# Reading side-chain swaps in a nanobody against mL53

The target is mL53, a protein of the large mitochondrial ribosomal subunit, here from a budding yeast (Saccharomycetales). The site spans a helical stretch and a neighbouring strand, mixing hydrophobic and charged side chains.

Target sequence: MITKYFTSAIVRMPPAGHAAKLARVFLAQIPPRQRTDIDVQFKLLNPTETAVPEIKVKFKDGTLLDVDPLTTSTREMVETFDRHSRKLQVEDALKE

Starting nanobody: EVQLVESGGGLVQPGGSLRLSCAASGRTDGIVFMAWFRQAPGQEREFVAGIIVIFGITLYADSVRGRFTNSRDNSKNTLYLQMNSLRAEDTAVYYCAASEEAIFGKSARPDLGYYWGQGTLVTVSS

Predicted starting complex, target first:
């Protein structure tokens, strides 16, 4: 997962299940050297909360993208965020 | 309410090692993030190292990466900081912090939503 262009992330997930597994993969795929560069809000949802699971990313260009952690596969999540990261990577190369 | 008690600070020579401990007690079942911060005289409190408790995912400030290791006892709410290759600039009061919502990063507000310990002094001097 290309995380160089992330500025912030919101991760809300239940304690177990597919959404929890996806959130773990999302957080673990941030390279150790970038984990302090990205502003992350992480919250566990309890069973009585009305809030829905969420993985949302803000990019350096101000773009907000999210995925539905209940239905999105790991591959789909990575592709969704990588598509925008690659766009920004091309834009950076043109600014040289 | 969560109570945090740090221990293990002291005087050490440059290049030396120390291990800090932070014991968490009280209503700890909601804690999802634990961290170490430090504050040198005349400076703002700065992030040192953190851990997302349920995943064991660690975070390190660039100034300590490769020298400090953050770890947690699986059976206890006890956070450890192994500090190796200590330098004079590591001299500070080290604070343990815990949060029910993990908020970390450059623009994180470390004073908001965190429980704090009293601090333990680390002095690195020849």
């Amino acid at each position: 997962m290309i995380t160089k262009y992330f500025t912030s992330a919101i991760v809300r997930m239940p304690p177990a299940g597919h959404a929890a597994k996806l959130a773990r993969v999302f957080l673990a795929q941030i390279p150790p050297r970038q984990r302090t560069d990205i502003d992350v809000q992480f919250k566990l949802l309890n069973p009585t909360e009305t809030a829905v699971p969420e993985i949302k990313v803000k990019f350096k260009d101000g773009t907000l993208l999210d995925v539905d952690p209940l239905t999105t596969s790991t591959r789909e999540m990575v592709e969704t965020f990588d598509r925008h990261s690659r766009k920004l990577q091309v834009e950076d190369a043109l600014k040289e | 309410e969560v109570q945090l008690v740090e221990s293990g600070g002291g005087l050490v020579q440059p290049g030396g090692s120390l291990r800090l401990s932070c014991a968490a007690s009280g209503r700890t079942d909601g804690i999802v993030f634990m961290a170490w911060f430090r504050q040198a005289p005349g400076q703002e409190r700065e992030f040192v190292a953190g851990i997302i408790v349920i995943f064991g995912i660690t975070l390190y400030a660039d100034s300590v990466r490769g020298r400090f290791t953050n770890s947690r006892d699986n059976s206890k709410n006890t956070l450890y900081l192994q500090m190796n290759s200590l330098r004079a600039e590591d001299t500070a009061v080290y604070y343990c912090a815990a949060s029910e919502e993990a908020i970390f990063g450059k623009s994180a507000r470390p004073d908001l939503g965190y429980y704090w310990g009293q601090g333990t002094l680390v002095t690195v001097s020849s």

Residues are numbered sequentially along each chain, not by an antibody scheme. The binder's CDR2 loop lies mainly against target R24, L27, A28 and R35 on the helical side, while CDR3 follows target T36 to K43. All structures and binding outcomes here are computer predictions, not measurements.

Each variant is made from the baseline, the best design so far, and compared with it. Every swap is in the binder.

## 1. E101R and F104Y

What affinity change is expected from E101R with F104Y? A large decrease, and the variant has no reliable pose. In CDR3, E101 forms a salt bridge with target K43, while F104 packs against target V40 and pairs with its backbone. Arginine puts like charges together, a plausible cost, though the added tyrosine hydroxyl cannot be judged separately.

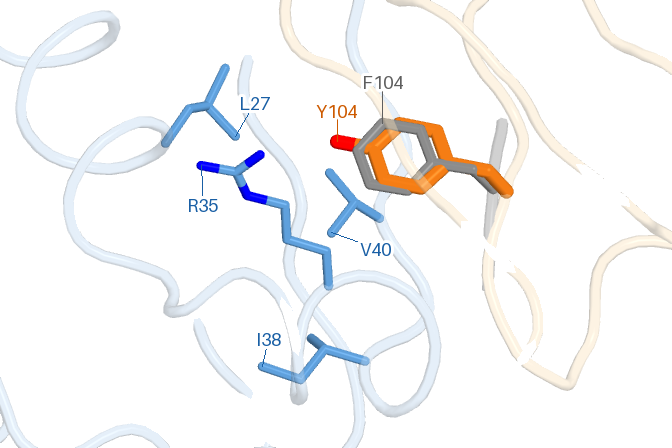
F104Y near target L27, R35 and V40, with the old side chain gray, the new one orange and target residues blue. Each close-up shows one of several predicted models, with close polar atoms joined by dashes; the text goes by what most predictions agree on, which may be fewer bonds.

## 2. I52K and F55Y

Does the I52K, F55Y variant bind less or more avidly than the baseline? Far less avidly, the prediction says, with no dependable placement. These CDR2 residues both touch target F42, and F55 also meets target M13, R24 and L27. Lysine may bring an unpartnered charge into this largely hydrophobic cluster.

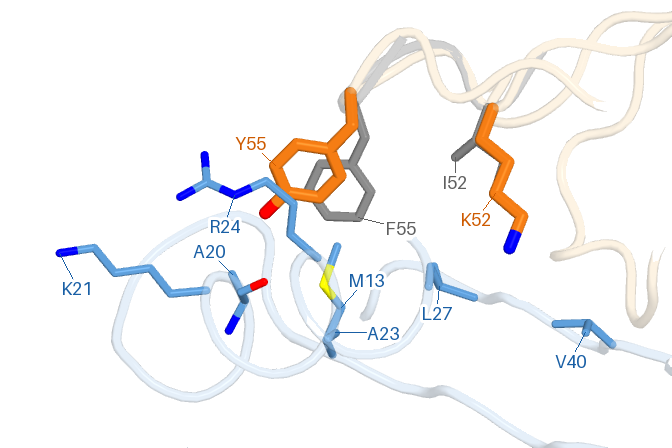
F55Y and I52K, laid onto the baseline pose, near target M13, R24 and L27.

## 3. I57L, E101R and F104Y

Is it worth combining I57L, E101R and F104Y? Probably not; binding is predicted to fall sharply. I57 in CDR2 rests on target L27, A28 and R35. Leucine keeps its hydrophobic character, but adding it to the swaps of variant 1 does not restore a credible complex.

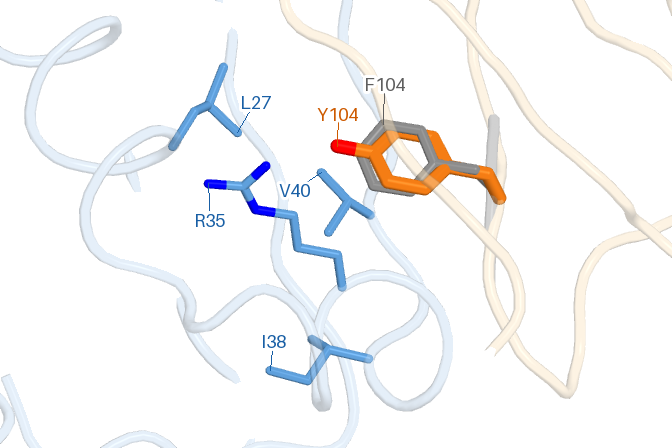
F104Y beside target L27, R35, I38 and V40.

## 4. A102E and S107D

If we make A102E and S107D, do we lose affinity? Yes, predicted affinity falls steeply and the pose becomes uncertain. A102 sits against target F42, sharing a backbone hydrogen bond, and S107 hydrogen-bonds to target D39. One new acid would crowd an aromatic ring and the other face a like charge, so either could be responsible.

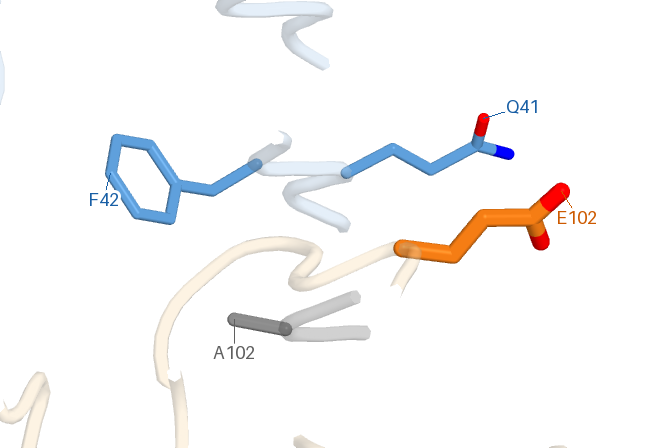
A102E, laid onto the baseline pose, beside target Q41 and F42.

## 5. I54Y and G105L

How should affinity respond to I54Y with G105L? A large drop is predicted, without a trustworthy pose. I54 in CDR2 contacts target M13, and G105 in CDR3 only grazes target T36, I38 and D39. Both swaps add bulk, and losing glycine may also restrict how the loop bends.

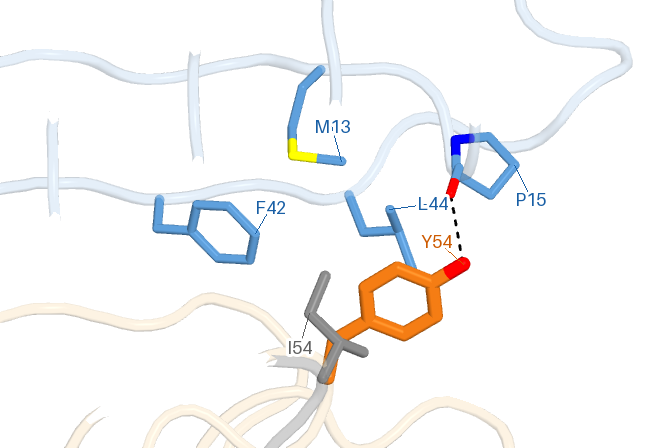
I54Y near target M13, P15, F42 and L44.

## 6. G105L and K106M

Is the G105L, K106M variant a weaker or stronger binder? Much weaker in the model, which cannot place it reliably. K106 makes a salt bridge with target D37, and its backbone bonds to target T36 and D39. Methionine has similar reach but no charge, though the accompanying loss of G105 could also explain the result.

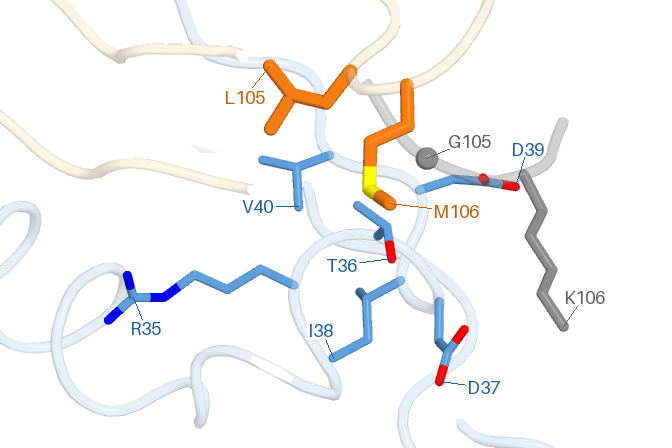
K106M and G105L, laid onto the baseline pose, along target R35 to V40.

## 7. F55D and I103K

Are F55D and I103K worth making? Probably not; a severe loss of binding is expected, and no convincing pose emerges. Aspartate might pair with target R24, but it gives up the ring that covers target M13, L27 and F42. That seems costlier than changing I103, which only brushes target V40 and Q41.

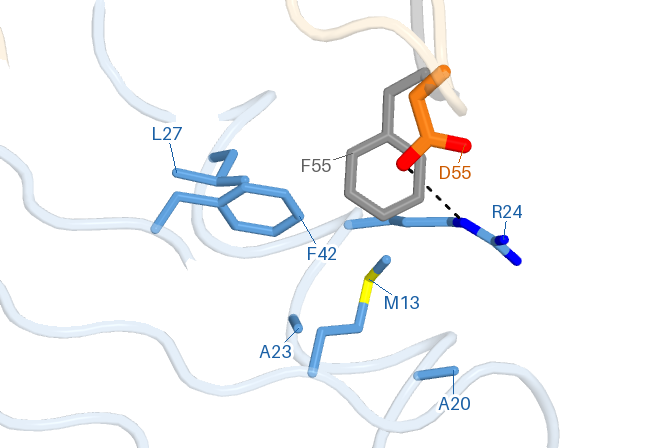
F55D among target M13, R24, L27 and F42.

## 8. I52T, T58W and G105F

Do we lose affinity with I52T, T58W and G105F? Yes, a great deal by prediction, and the binding mode is unresolved. Threonine offers target F42 less hydrophobic surface than I52 does. Large rings also replace T58, whose backbone bonds to target R35, and the tiny G105. Any of these could disturb the fit.

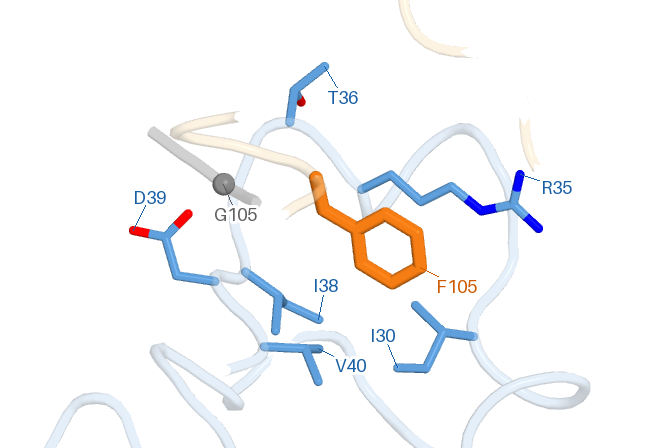
G105F near target R35, T36, I38 and D39.

## 9. I54T and G105R

What is the expected affinity change for I54T with G105R? A decrease. T54 loses the contact with target M13 and only skims target F42. R105 gains a salt bridge to target D39, but F104 loses its backbone bond to target V40, and S107 its hydrogen bonds to target D39. The new charge pair apparently fails to repay those losses.

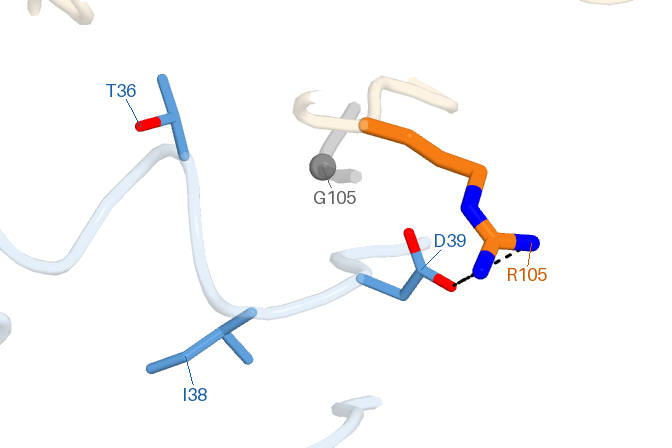
G105R beside target T36, I38 and D39.

## 10. F55Y, L59W and I103Y

Does the variant with F55Y, L59W and I103Y bind less or more avidly? Less avidly, according to the model. Y55 hydrogen-bonds to the backbone of target A20 but leaves target M13. W59 in CDR2 adds target L27 to its contact with target R35, and Y103 and framework D62 gain hydrogen bonds to target Q41 and T36, respectively.

Meanwhile, I54 leaves target M13, I57 leaves target R35, and the K106 salt bridge to target D37 breaks. The larger side chains seem to make new contacts at the expense of more useful ones.

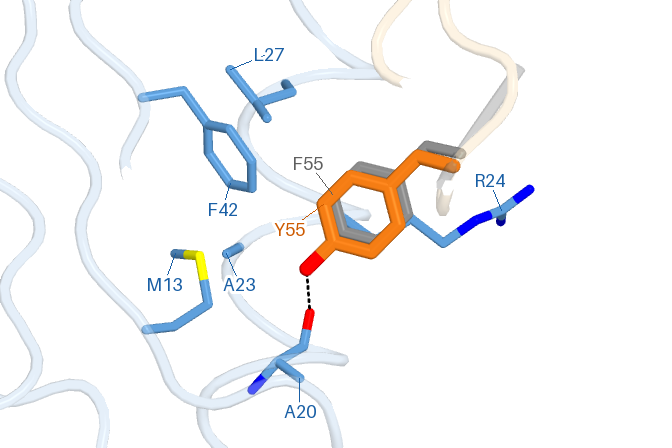
F55Y near target M13, A20, R24, L27 and F42.

## 11. I52K and E101D

Would I52K with E101D be worthwhile? Probably not; predicted binding drops heavily, leaving no firm pose. Aspartate keeps the charge that pairs with target K43, with less reach. I52K also appears in variant 2, which strengthens the suspicion that lysine is unwelcome against target F42.

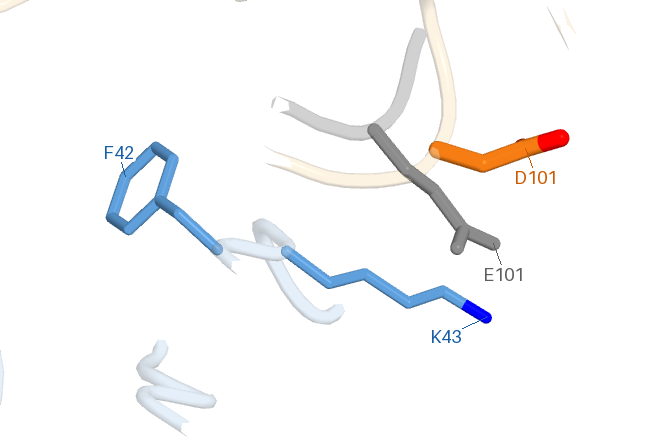
E101D, laid onto the baseline pose, beside target F42 and K43.

## 12. L59E and F104Y

If we make L59E and F104Y, does affinity suffer? Yes, it is predicted to fall a long way, with no reliable complex. L59 lies against target R35, so glutamate might look like a natural partner. However, arginine also has a hydrocarbon stem, and nonpolar packing there may matter more. The effect of Y104 remains entangled with that of its partner.

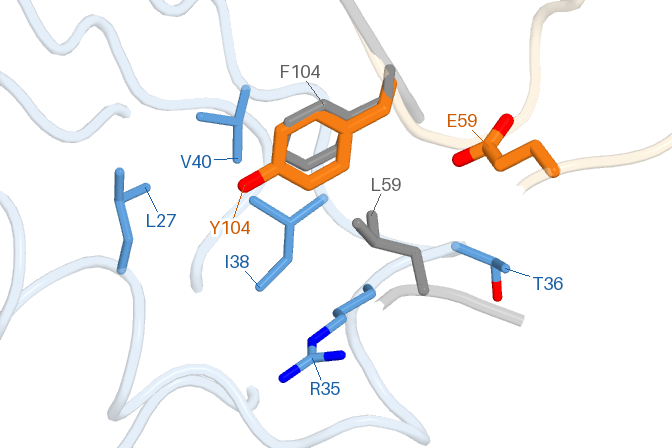
F104Y and L59E near target L27, R35, T36 and V40.

## 13. I57L and F104Y

What affinity change is expected from I57L with F104Y? An increase, and this variant becomes the baseline. L57 still packs against target L27 and R35, though here it drops target A28. Y104 keeps both the packing and the backbone bond with target V40. No new contact explains the gain.

Variant 3 differs only by E101R, so that swap accounts for its predicted collapse. Tyrosine itself can evidently fit at 104.

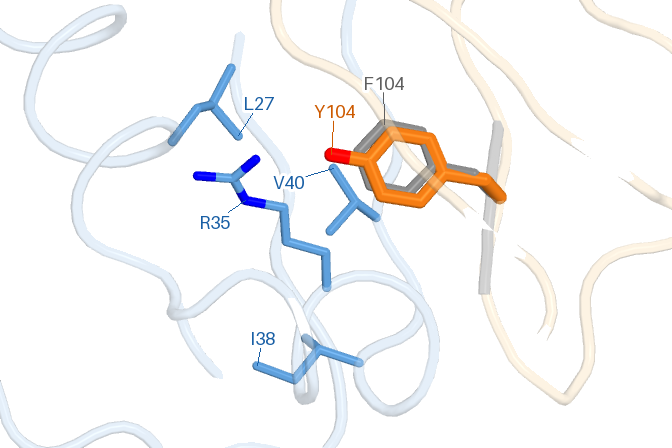
F104Y with target L27, R35, I38 and V40.

## 14. S99G and I103V

Does the S99G, I103V variant bind less or more avidly than the new baseline? More avidly, the model predicts, so both CDR3 swaps are kept. Position 99 has no lasting target contact before or after, and V103 skims target V40 and Q41 as isoleucine does. Smaller residues may let the loop settle, but the contacts do not show why.

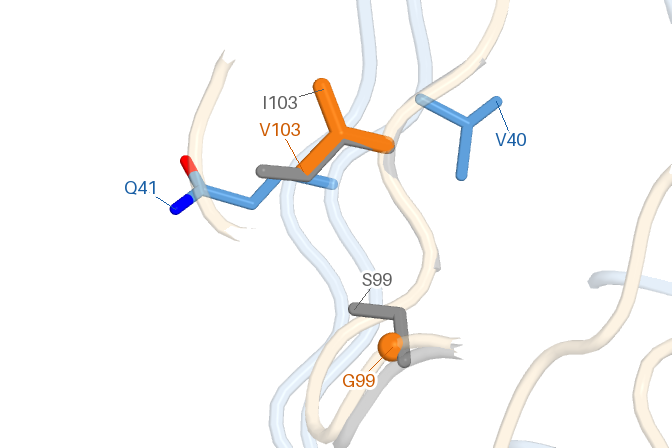
I103V and S99G, with target V40 and Q41.

## 15. A102V and Y104D

Is A102V with Y104D worth a try? Probably not; the forecast is far weaker binding and an uncertain pose. Both positions pair with the target strand's backbone. Valine may crowd target F42, while aspartate replaces the ring against target V40 with a short, charged group poorly suited to that hydrophobic surface.

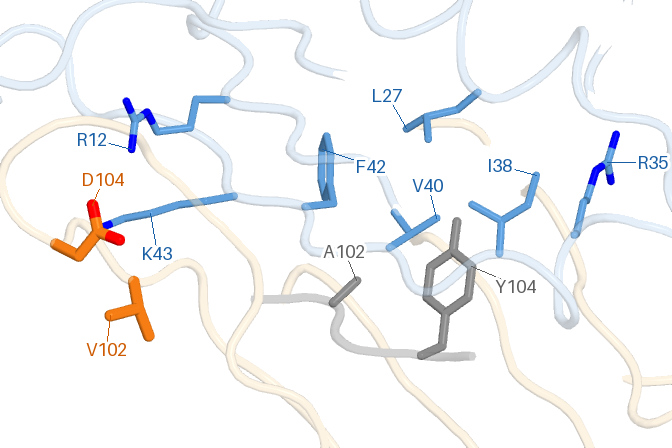
Y104D and A102V, laid onto the baseline pose, near target R35, V40 and F42.

## 16. E101L and Y104A

Do E101L and Y104A cost affinity? Yes, the predicted loss is large, and no dependable pose remains. In this baseline, E101 hydrogen-bonds to target Q41 and rests against target K43. Leucine cannot make that side-chain bond, and alanine removes most of the surface covering target V40. Both plausibly contribute.

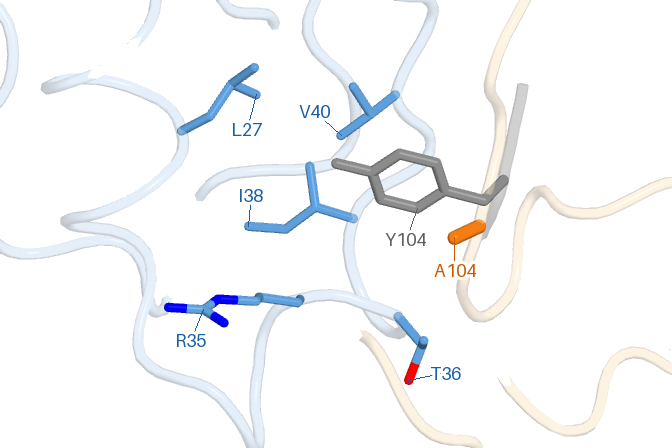
Y104A, laid onto the baseline pose, near target L27, R35 and V40.

## 17. L59V, E101R and S107G

How is affinity expected to change with L59V, E101R and S107G? It increases, and all three swaps enter the baseline. V59 still packs on target R35. R101 stays against target K43 but lacks the bond to target Q41. G107 gives up the serine's hydrogen bond to target D39 while keeping the backbone one, and K106 shifts its packing from target D37 to T36.

Unlike in variants 1 and 3, R101 is accommodated, so charge repulsion cannot be the whole story. Perhaps the smaller residues at 59, 99, 103 and 107 let the loops adjust, but no single swap can take the credit.

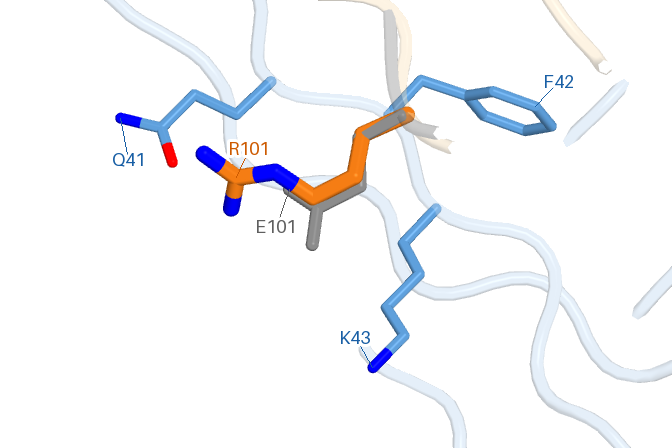
E101R beside target Q41, F42 and K43.

## 18. Y104F and K106F

Does the Y104F, K106F variant bind less or more avidly? Far less avidly, by prediction. F104 keeps its hold on target V40 and also touches target R35. F106 lies against target D37 but loses the salt bridge and the backbone bonds to target T36 and D39. G107 and A108 also let go of target D39, and framework F47 leaves target T36. Since the starting design accommodates F104, K106F is the likelier cause.

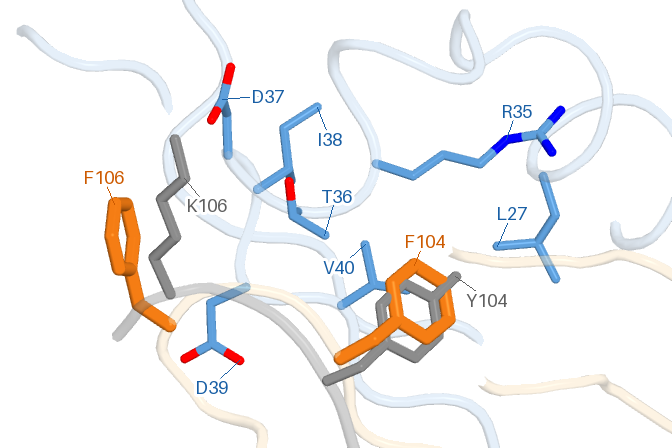
Y104F and K106F near target R35, T36, D37, D39 and V40.

## What this target wants from a binder

The best design is variant 17, carrying I57L, L59V, S99G, E101R, I103V, F104Y and S107G. It has a confidently modelled interface and is predicted to bind far better than the start.

Final sequence: EVQLVESGGGLVQPGGSLRLSCAASGRTDGIVFMAWFRQAPGQEREFVAGIIVIFGLTVYADSVRGRFTNSRDNSKNTLYLQMNSLRAEDTAVYYCAAGERAVYGKGARPDLGYYWGQGTLVTVSS

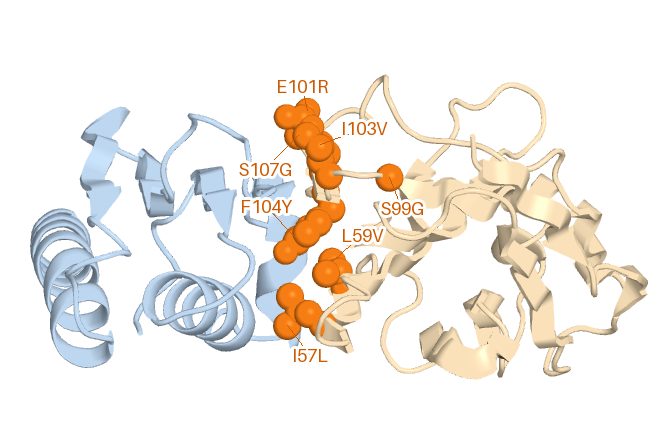
The final complex, with the target pale blue, the binder pale orange and side chains that differ from the start as orange spheres.

The predictions favor a hydrophobic face, with binder V32, I52, I54 and F55 around target F42, and F55 also reaching target M13, R24 and L27. Aliphatic residues at binder 57 and 59 suit target R35.

In CDR3, they favor preserving the backbone bonds from binder 102, 104, 106 and 107 to target F42, V40, T36 and D39. The preferred side chains are alanine at 102, an aromatic ring at 104, glycine at 105 and lysine at 106, paired with target D37. Small residues at 99, 103 and 107 accompany the predicted gains, while arginine at 101 depends on its surroundings.

Because swaps come in groups, these preferences are inferences. The predictions argue against putting charge into the hydrophobic contacts, enlarging G105, replacing K106 with a nonpolar residue, or gaining a side-chain contact at the cost of the backbone pairing.